# Mutations in a nanobody designed against holo-[acyl-carrier-protein] synthase

The starting design is a 126-residue nanobody modelled against holo-[acyl-carrier-protein] synthase from Metschnikowia. All structures and outcomes here are computed predictions, with no experimental test behind them.

Target sequence: MSMVKAIGVDMVKILRITRILQSTHRDRFLSKVLHKKELEVLARSNPERVLQFVAGSWAAKEAVFKTLDRKDQLRFQFRDWYRYNIEGKPNISRVDSFSSDQFLLSISHDGDHLITTVLRLE

Starting nanobody: QVQLQESGGGLVMTGGSLRLSCAVSGRTRNILQMAWFRQAPGKEREFVSGMYWSEDVTYSADSVKDRFTISRDKTKNTVYLQMNSLKPEDTAVYYCAAKGYVRTSSGSKVRVKNYWGQGTQVTVSS

Predicted complex (target, then binder):
């Protein structure tokens, strides 16, 4: 049986992400926030999809951070985590660690706000 | 289930090269990622290099990124680690690993499942 170990929640104003993506800081921001595979997906996406994906990913990784213990928080980097789907259901995991923990992800948006919830299962 | 079997380890001189192999068998359709990890005596297991199973995207730890290359032979279901310019600090047991998923019997939930090989020893001498 999987046990809930932690929950993390984060909310972001989508306009804030829009401003970053329209600025001279876009590429540095993307390289810091996104894993290599996620950057590859963005290269094939239209601007609206890019905005939603980046905002969702940033908020998801912030929510992941809140589920980690202090040791893992001290080493945290956004680009070490990536979002993926298993049979249509969103998940997120660390790319350089094959732990048994599973991080379930839910993302919702309404208007100019986006919220993410991460449930860490052991 | 997925079974992983490493080979290709051994003794090599500083500056030399080795190629490790990992034979992948079983239900490979549910594999998401493959990776190599290593563990030196008295140290924790650390990530070396990884790849996504269905794509050509690879990534490596900073300590090895210019010297080690992960690759795959799609026709043989075999993953490789090419290790060049070997140093004594590369001495470790090297493990092949797979991240995949399984469905629960009731069908509504999937779980991440990790698989590990038994390891192969690499020893780099001066």
């Amino acid at each position: 049986m999987s046990m809930v170990k932690a929950i993390g929640v984060d909310m972001v104003k989508i306009l804030r992400i829009t401003r970053i993506l329209q600025s001279t800081h876009r590429d540095r921001f993307l390289s810091k926030v996104l894993h290599k595979k996620e950057l590859e997906v963005l290269a094939r996406s239209n601007p609206e999809r890019v905005l939603q994906f980046v905002a969702g990913s940033w908020a998801a990784k912030e929510a992941v951070f809140k589920t980690l213990d202090r040791k893992d928080q001290l080493r945290f980097q956004f680009r070490d985590w990536y979002r993926y789907n298993i049979e249509g259901k969103p998940n997120i995991s660390r790319v350089d660690s094959f732990s048994s923990d599973q991080f379930l992800l839910s993302i919702s948006h309404d208007g100019d706000h986006l919220i993410t919830t991460v449930l860490r299962l052991e | 289930q997925v079974q992983l079997q490493e080979s290709g380890g051994g003794l090599v001189m500083t500056g030399g090269s080795l190629r490790l192999s990992c034979a992948v068998s079983g239900r490979t359709r549910n594999i998401l990622q493959m990776a190599w990890f290593r563990q030196a005596p008295g140290k924790e297991r650390e990530f070396v290099s990884g790849m996504y199973w269905s794509e050509d995207v690879t990534y490596s730890a900073d300590s090895v990124k210019d010297r080690f290359t992960i690759s795959r032979d799609k026709t043989k279901n075999t993953v490789y680690l090419q290790m060049n310019s070997l140093k004594p600090e590369d001495t470790a047991v090297y493990y092949c690993a797979a991240k995949g998923y399984v469905r629960t019997s009731s069908g509504s939930k999937v779980r991440v499942k990790n698989y590990w090989g038994q390891g192969t020893q690499v020893t780099v001498s001066s």

Numbering runs sequentially along each chain, not by an antibody scheme. The nanobody's Gln33, Ala35, Phe37, Ala97, Lys99, Asn114 and Trp116 gather around a loop residue, target Phe98. CDR2 faces target His35, Lys36, Lys37, Tyr82 and Val95, while CDR3 also reaches target Ile86, Glu87 and Gln102. Each candidate carries nanobody mutations and is compared with the parent sequence, the best design so far.

## Y101M+R103Y+K109I

After Y101M+R103Y+K109I, the binder is predicted to hold the target far more loosely than the parent sequence does. In the parent's CDR3, Tyr101 lies against target Ile86 and Glu87, Arg103 forms a salt bridge with that glutamate, and Lys109 has no stable partner. The candidate cannot be placed reliably, and the three effects are inseparable.

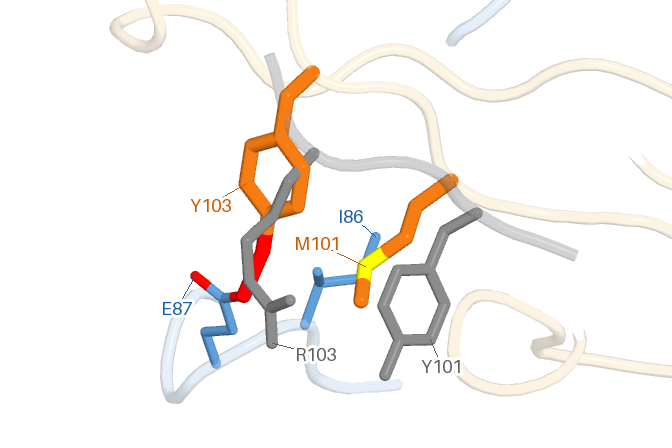
Y101M and R103Y near target Ile86 and Glu87, with old side chains gray, new ones orange and target residues blue. Throughout, dashed lines are the polar contacts of just the one model drawn; some don't hold up in repeat predictions, and the text doesn't count them.

## Y52D+Y59T+N114I

Once Y52D+Y59T+N114I is made, the binder is expected to grip more loosely. In CDR2, Asp52 pairs with target Lys37 but gives up the tyrosine's contacts with target His35 and Tyr82, while Thr59 retains only packing against target Val95. In CDR3, Ile114 cannot reproduce the asparagine's side-chain hydrogen bonds to the backbone of target Phe98 and Ser99. The new salt bridge appears insufficient compensation.

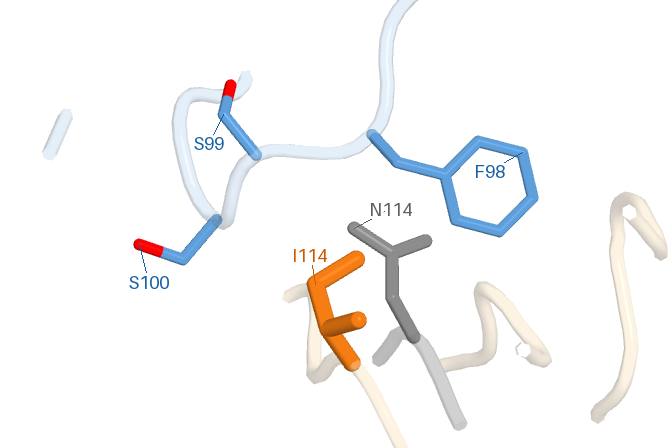
N114I beside target Phe98, Ser99 and Ser100.

## Y52R+K99W

By the model's reckoning, Y52R+K99W is a large loss for binding. No dependable pose emerges. Arg52 may be repelled by target Lys37, and tryptophan may be too bulky where the binder's Lys99 meets target Phe98.

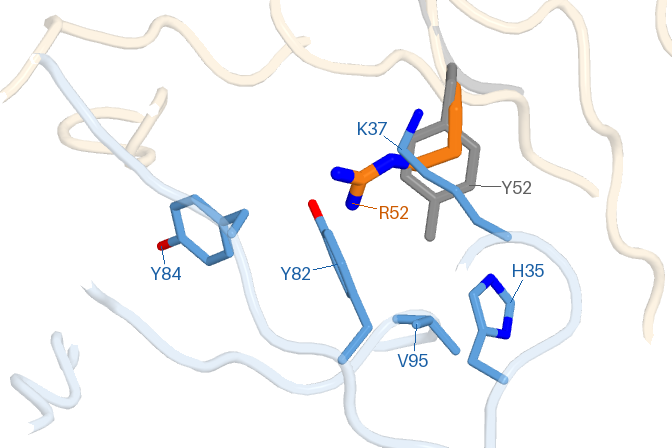
Y52R laid onto the parent's pose, with target His35, Lys37, Tyr82, Tyr84 and Val95.

## Y52N+Y59H+S108D

If Y52N+Y59H+S108D is engineered in, the target is predicted to find the binder a far looser partner. Both CDR2 tyrosines touching target His35 become smaller, more polar residues, while Ser108 in CDR3 has no lasting contact to lose. Reduced packing is plausible, but the pose is too uncertain to show it.

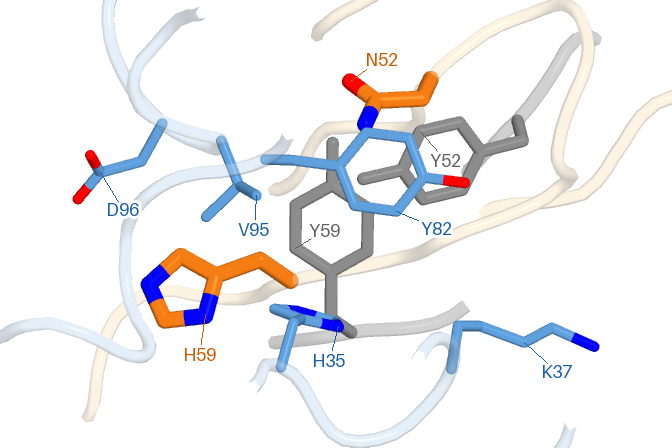
Y59H and Y52N near target His35, Lys37, Tyr82, Val95 and Asp96.

## V110Y

After V110Y, the binder is predicted to hold on about as tightly as the parent. Like valine, the tyrosine in CDR3 contacts target Ile86, and it also reaches target Glu87. Its backbone hydrogen bond to target Gln102 disappears, as does the salt bridge from binder Arg103. Gains and losses may cancel, and the starting design remains the parent.

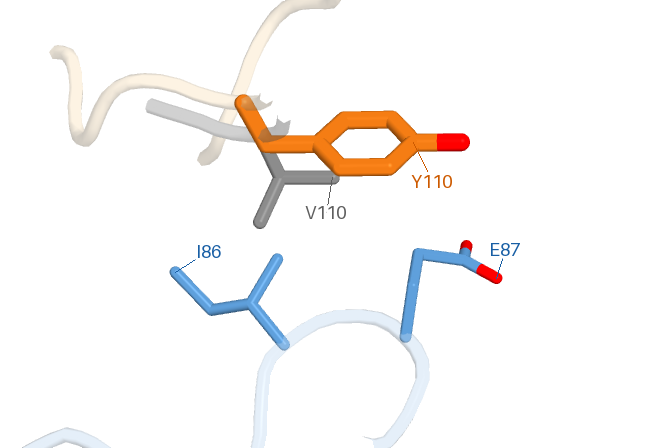
V110Y beside target Ile86 and Glu87.

## Y101V

Once Y101V is made, the binder is expected to grip more loosely. Valine keeps the contact with target Ile86 but falls short of target Glu87, and binder Phe37 and Tyr59 lose contacts elsewhere. The larger ring probably covers this strand better.

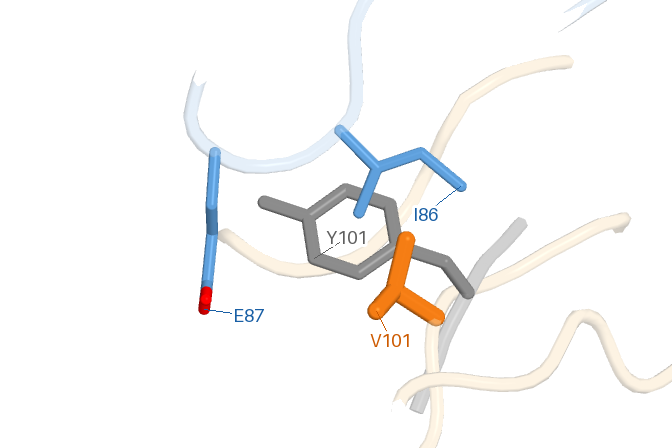
Y101V beside target Ile86 and Glu87.

## R103Y

In the model, R103Y is a large loss for binding. It removes the charge that pairs with target Glu87 and leaves no trustworthy pose. That salt bridge is an incomplete explanation, since V110Y loses it without a predicted penalty.

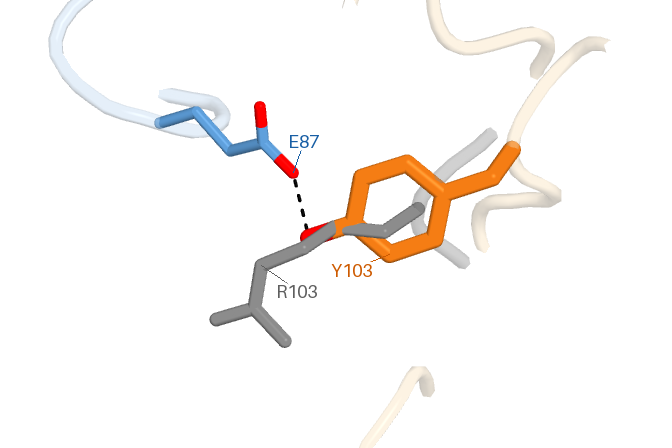
R103Y near target Glu87.

## E55S+V57Y

With E55S+V57Y, the target is predicted to find the binder a looser partner. In CDR2, Tyr57 rests on target Lys37 and Glu40, helix residues that valine only grazes, but Ser55 forfeits the salt bridge to that lysine. The lost charge may outweigh the added packing, or the ring may fit poorly.

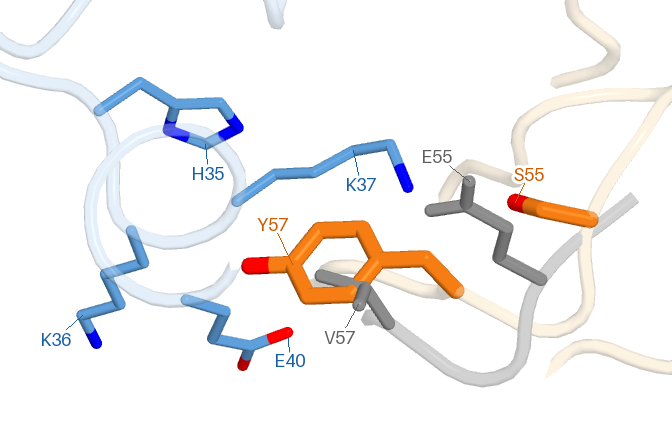
V57Y and E55S near target His35, Lys36, Lys37 and Glu40.

## A97I+R111T

After A97I+R111T, the binder is predicted to hold on more loosely. In CDR3, Ile97 still touches target Phe98, and Thr111, like arginine, only brushes target Ser2 and Gln102. Framework Trp116 loses contact with the phenylalanine, suggesting that isoleucine crowds the site, though neither mutation is tested alone.

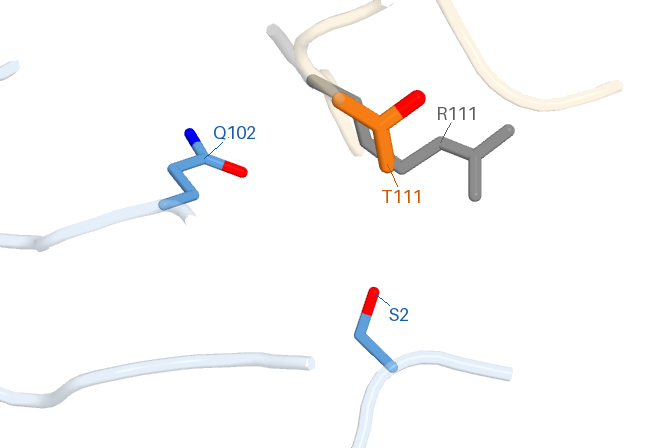
R111T near target Ser2 and Gln102.

## S54D+V57I

Once S54D+V57I is made, the binder is expected to grip more tightly. Isoleucine's extra carbon brings CDR2 against target Lys37 and Glu40 while binder Glu55 keeps its salt bridge. Asp54, like serine, makes no consistent contact, although its charge could favor the lysine-bearing helix. The pair is carried forward as the new parent.

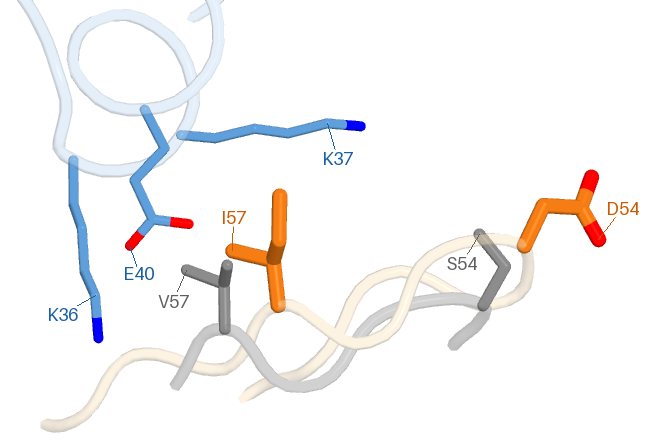
V57I and S54D near target Lys36, Lys37 and Glu40.

## Y52H+Y101R

The calculations make Y52H+Y101R a large loss for binding. Histidine offers target Lys37 and Tyr82 a smaller, more polar ring, and arginine replaces the ring lying on target Ile86. Either could weaken packing, but no reliable pose is available to check.

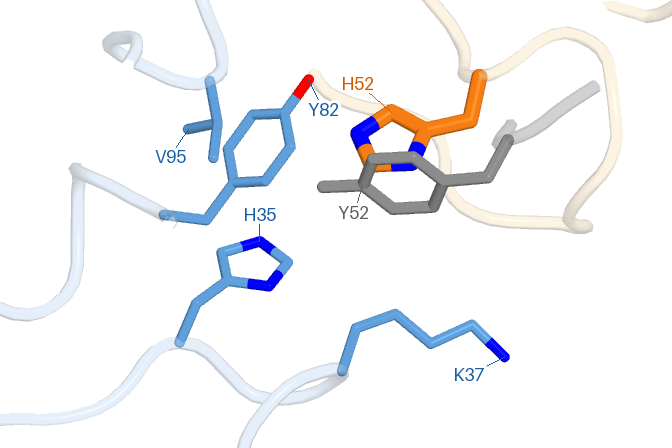
Y52H near target His35, Lys37, Tyr82 and Val95.

## Y52F

If Y52F is introduced, the target is predicted to find the binder a tighter partner. Removing the hydroxyl ends the hydrogen bond to target His35, yet the ring now packs against that histidine as well as target Lys37 and Tyr82. Elsewhere, binder Arg111 gains a hydrogen bond to target Gln102, and some packing is lost. Position 52 appears to need a hydrophobic ring more than a polar group. This candidate becomes the parent.

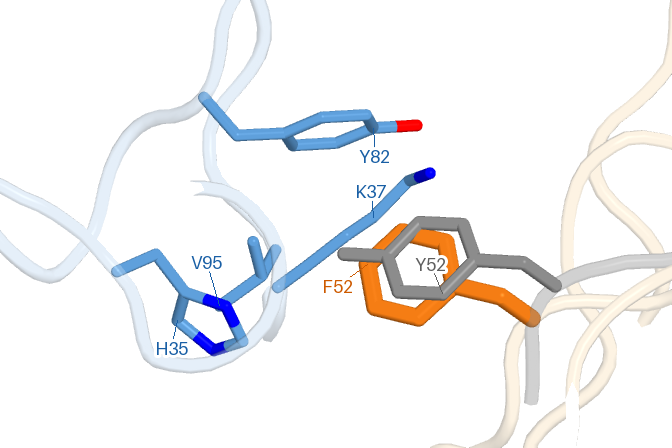
Y52F among target His35, Lys37, Tyr82 and Val95.

## A35G+Y59T+N114T

After A35G+Y59T+N114T, the binder is predicted to hold on more loosely. Gly35 in CDR1 lacks the methyl group that meets target Phe98, and Thr59 again loses target His35 and the hydrogen bond to the backbone of target Val95. Thr114 preserves the asparagine's hydrogen bonds, so the other two mutations are the likelier causes.

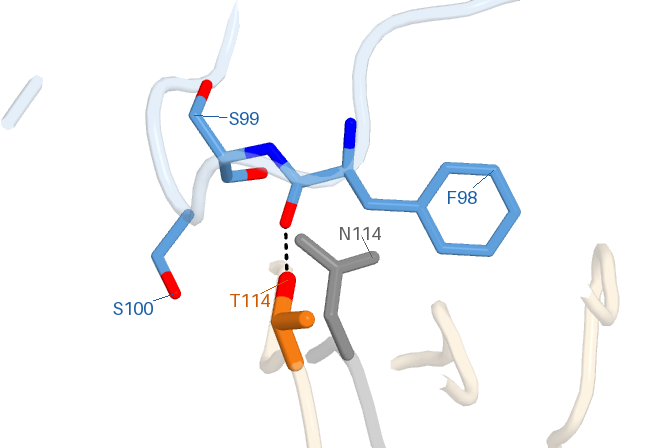
N114T beside target Phe98, Ser99 and Ser100.

## Q33N+A98P+N114R

Once Q33N+A98P+N114R is made, the binder is expected to grip far more loosely. The shorter Asn33 in CDR1 keeps a hydrogen bond to target Tyr82 but no longer reaches target Val95 or Phe98. Arg114 bonds instead to target Ser97 and Ser100, and binder Pro98 loses alanine's slight contact. Binder Ala35 and Ala97 also leave target Phe98, suggesting that its whole pocket is disrupted.

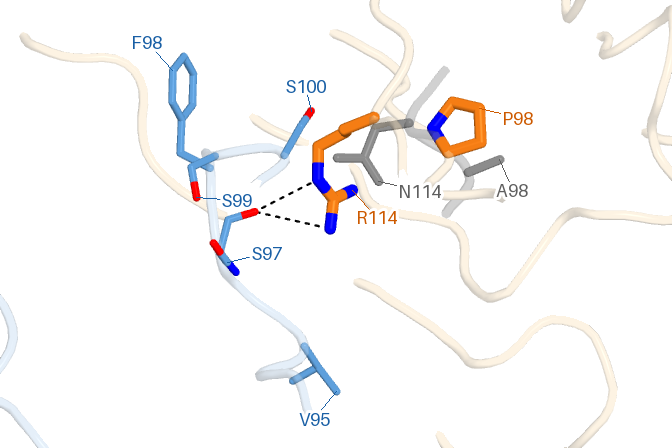
N114R and A98P near target Val95, Ser97, Phe98, Ser99 and Ser100.

## K99D

As modelled, K99D is a large loss for binding. The binder's lysine lays its long aliphatic chain against target Phe98, which a short, acidic aspartate probably cannot match. With no credible pose, length and charge remain equally possible causes.

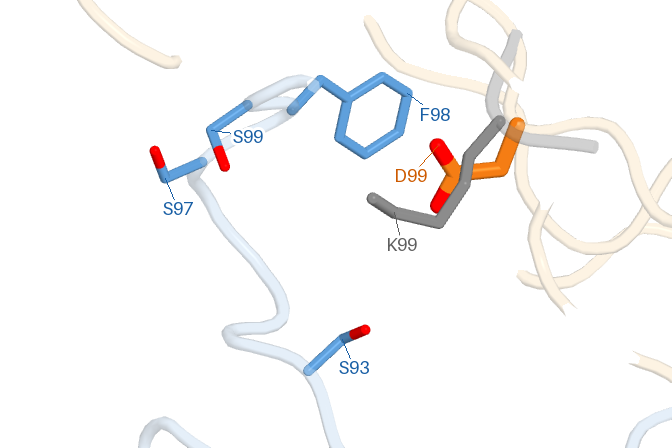
K99D laid onto the parent's pose, with target Ser93, Ser97, Phe98 and Ser99.

## R103S+V110L+R111K

With R103S+V110L+R111K, the target is predicted to find the binder a looser partner. Ser103 loses target Glu87, and Lys111 lacks arginine's hydrogen bonds to target Ser2 and Gln102. Leu110 adds contacts with target Glu87 and Gln102, apparently too little to offset these losses.

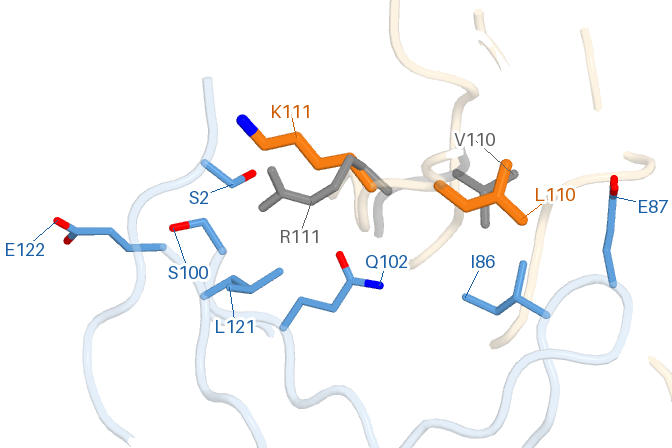
R111K and V110L near target Ser2, Ile86, Glu87 and Gln102.

## E55D+R103Y+V112I

After E55D+R103Y+V112I, the binder is predicted to hold on more tightly. Asp55 keeps the salt bridge to target Lys37, and Ile112 retains valine's contact with target Gln102. Tyr103 replaces the salt bridge to target Glu87 with a hydrogen bond and packing. R103Y alone is strongly unfavorable in the starting design, so its effect seems to depend on the surrounding sequence in a way the contacts do not explain. All three mutations enter the parent.

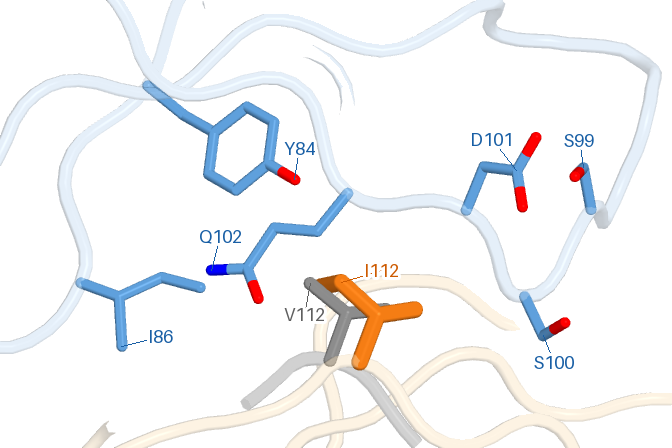
V112I near target Tyr84, Ile86, Ser99 and Gln102.

## L32D+I57L

Once L32D+I57L is made, the binder is expected to grip far more loosely. Leu57 touches target Lys36, Lys37 and Glu40 just as isoleucine does. Asp32 in CDR1 trades glancing contacts with target Tyr84 and Ile86 for a hydrogen bond to target Tyr82, while neighboring Gln33 loses target Val95 and Phe98. Binder Asp55 also sits near the like-charged target Glu40. These shifts may explain the loss, but cannot be assigned to either mutation.

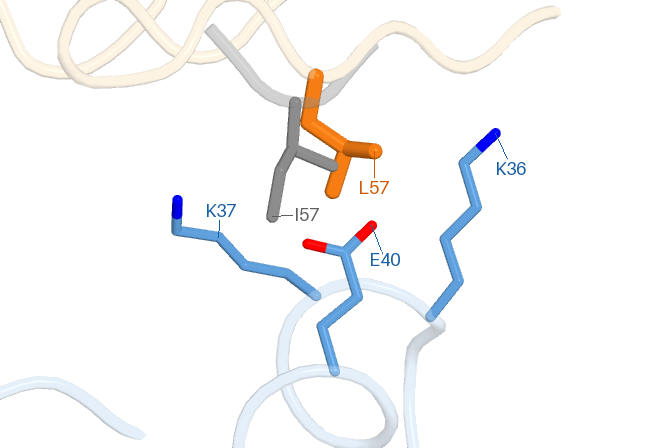
I57L beside target Lys36, Lys37 and Glu40.

## The resulting design

The best design carries Y52F+S54D+E55D+V57I+R103Y+V112I. It is predicted to bind far better than the starting design, with a confidently modelled interface in which binder Asp54 now joins Asp55 in pairing with target Lys37.

Final sequence: QVQLQESGGGLVMTGGSLRLSCAVSGRTRNILQMAWFRQAPGKEREFVSGMFWDDDITYSADSVKDRFTISRDKTKNTVYLQMNSLKPEDTAVYYCAAKGYVYTSSGSKVRIKNYWGQGTQVTVSS

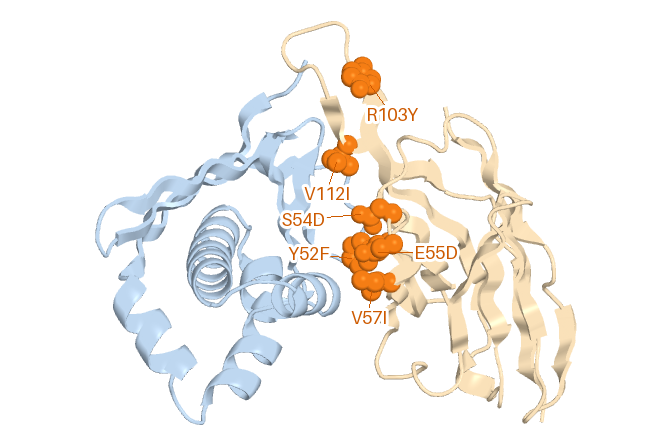
The final complex, with the target pale blue, the binder pale orange and side chains that differ from the start as orange spheres.

## What the predictions favor

Around target Phe98, the predictions favor keeping the binder's pocket intact: alanines at 35 and 97, Gln33, Lys99, framework Phe37 and Trp116, and a compact hydrogen-bonding side chain at 114. Aspartate at 99 is unfavorable on its own, and combinations that add bulk to this pocket or shorten its lining also fare poorly.

In CDR2, they favor phenylalanine at 52, tyrosine at 59, isoleucine at 57, and acidic residues at 54 and 55 facing target Lys37. Every candidate with aspartate, asparagine, histidine or arginine at 52 falls behind, although each carries other mutations too.

Along target Ile86, Glu87 and Gln102, they favor tyrosine at binder position 101, hydrophobic side chains at 110 and 112, and arginine at 111. Position 103 suits a side chain that reaches and bonds to the glutamate, with tyrosine supported only in the final combination. Above all, the predictions argue against accepting a new polar contact at the cost of packing around target Phe98 and Tyr82.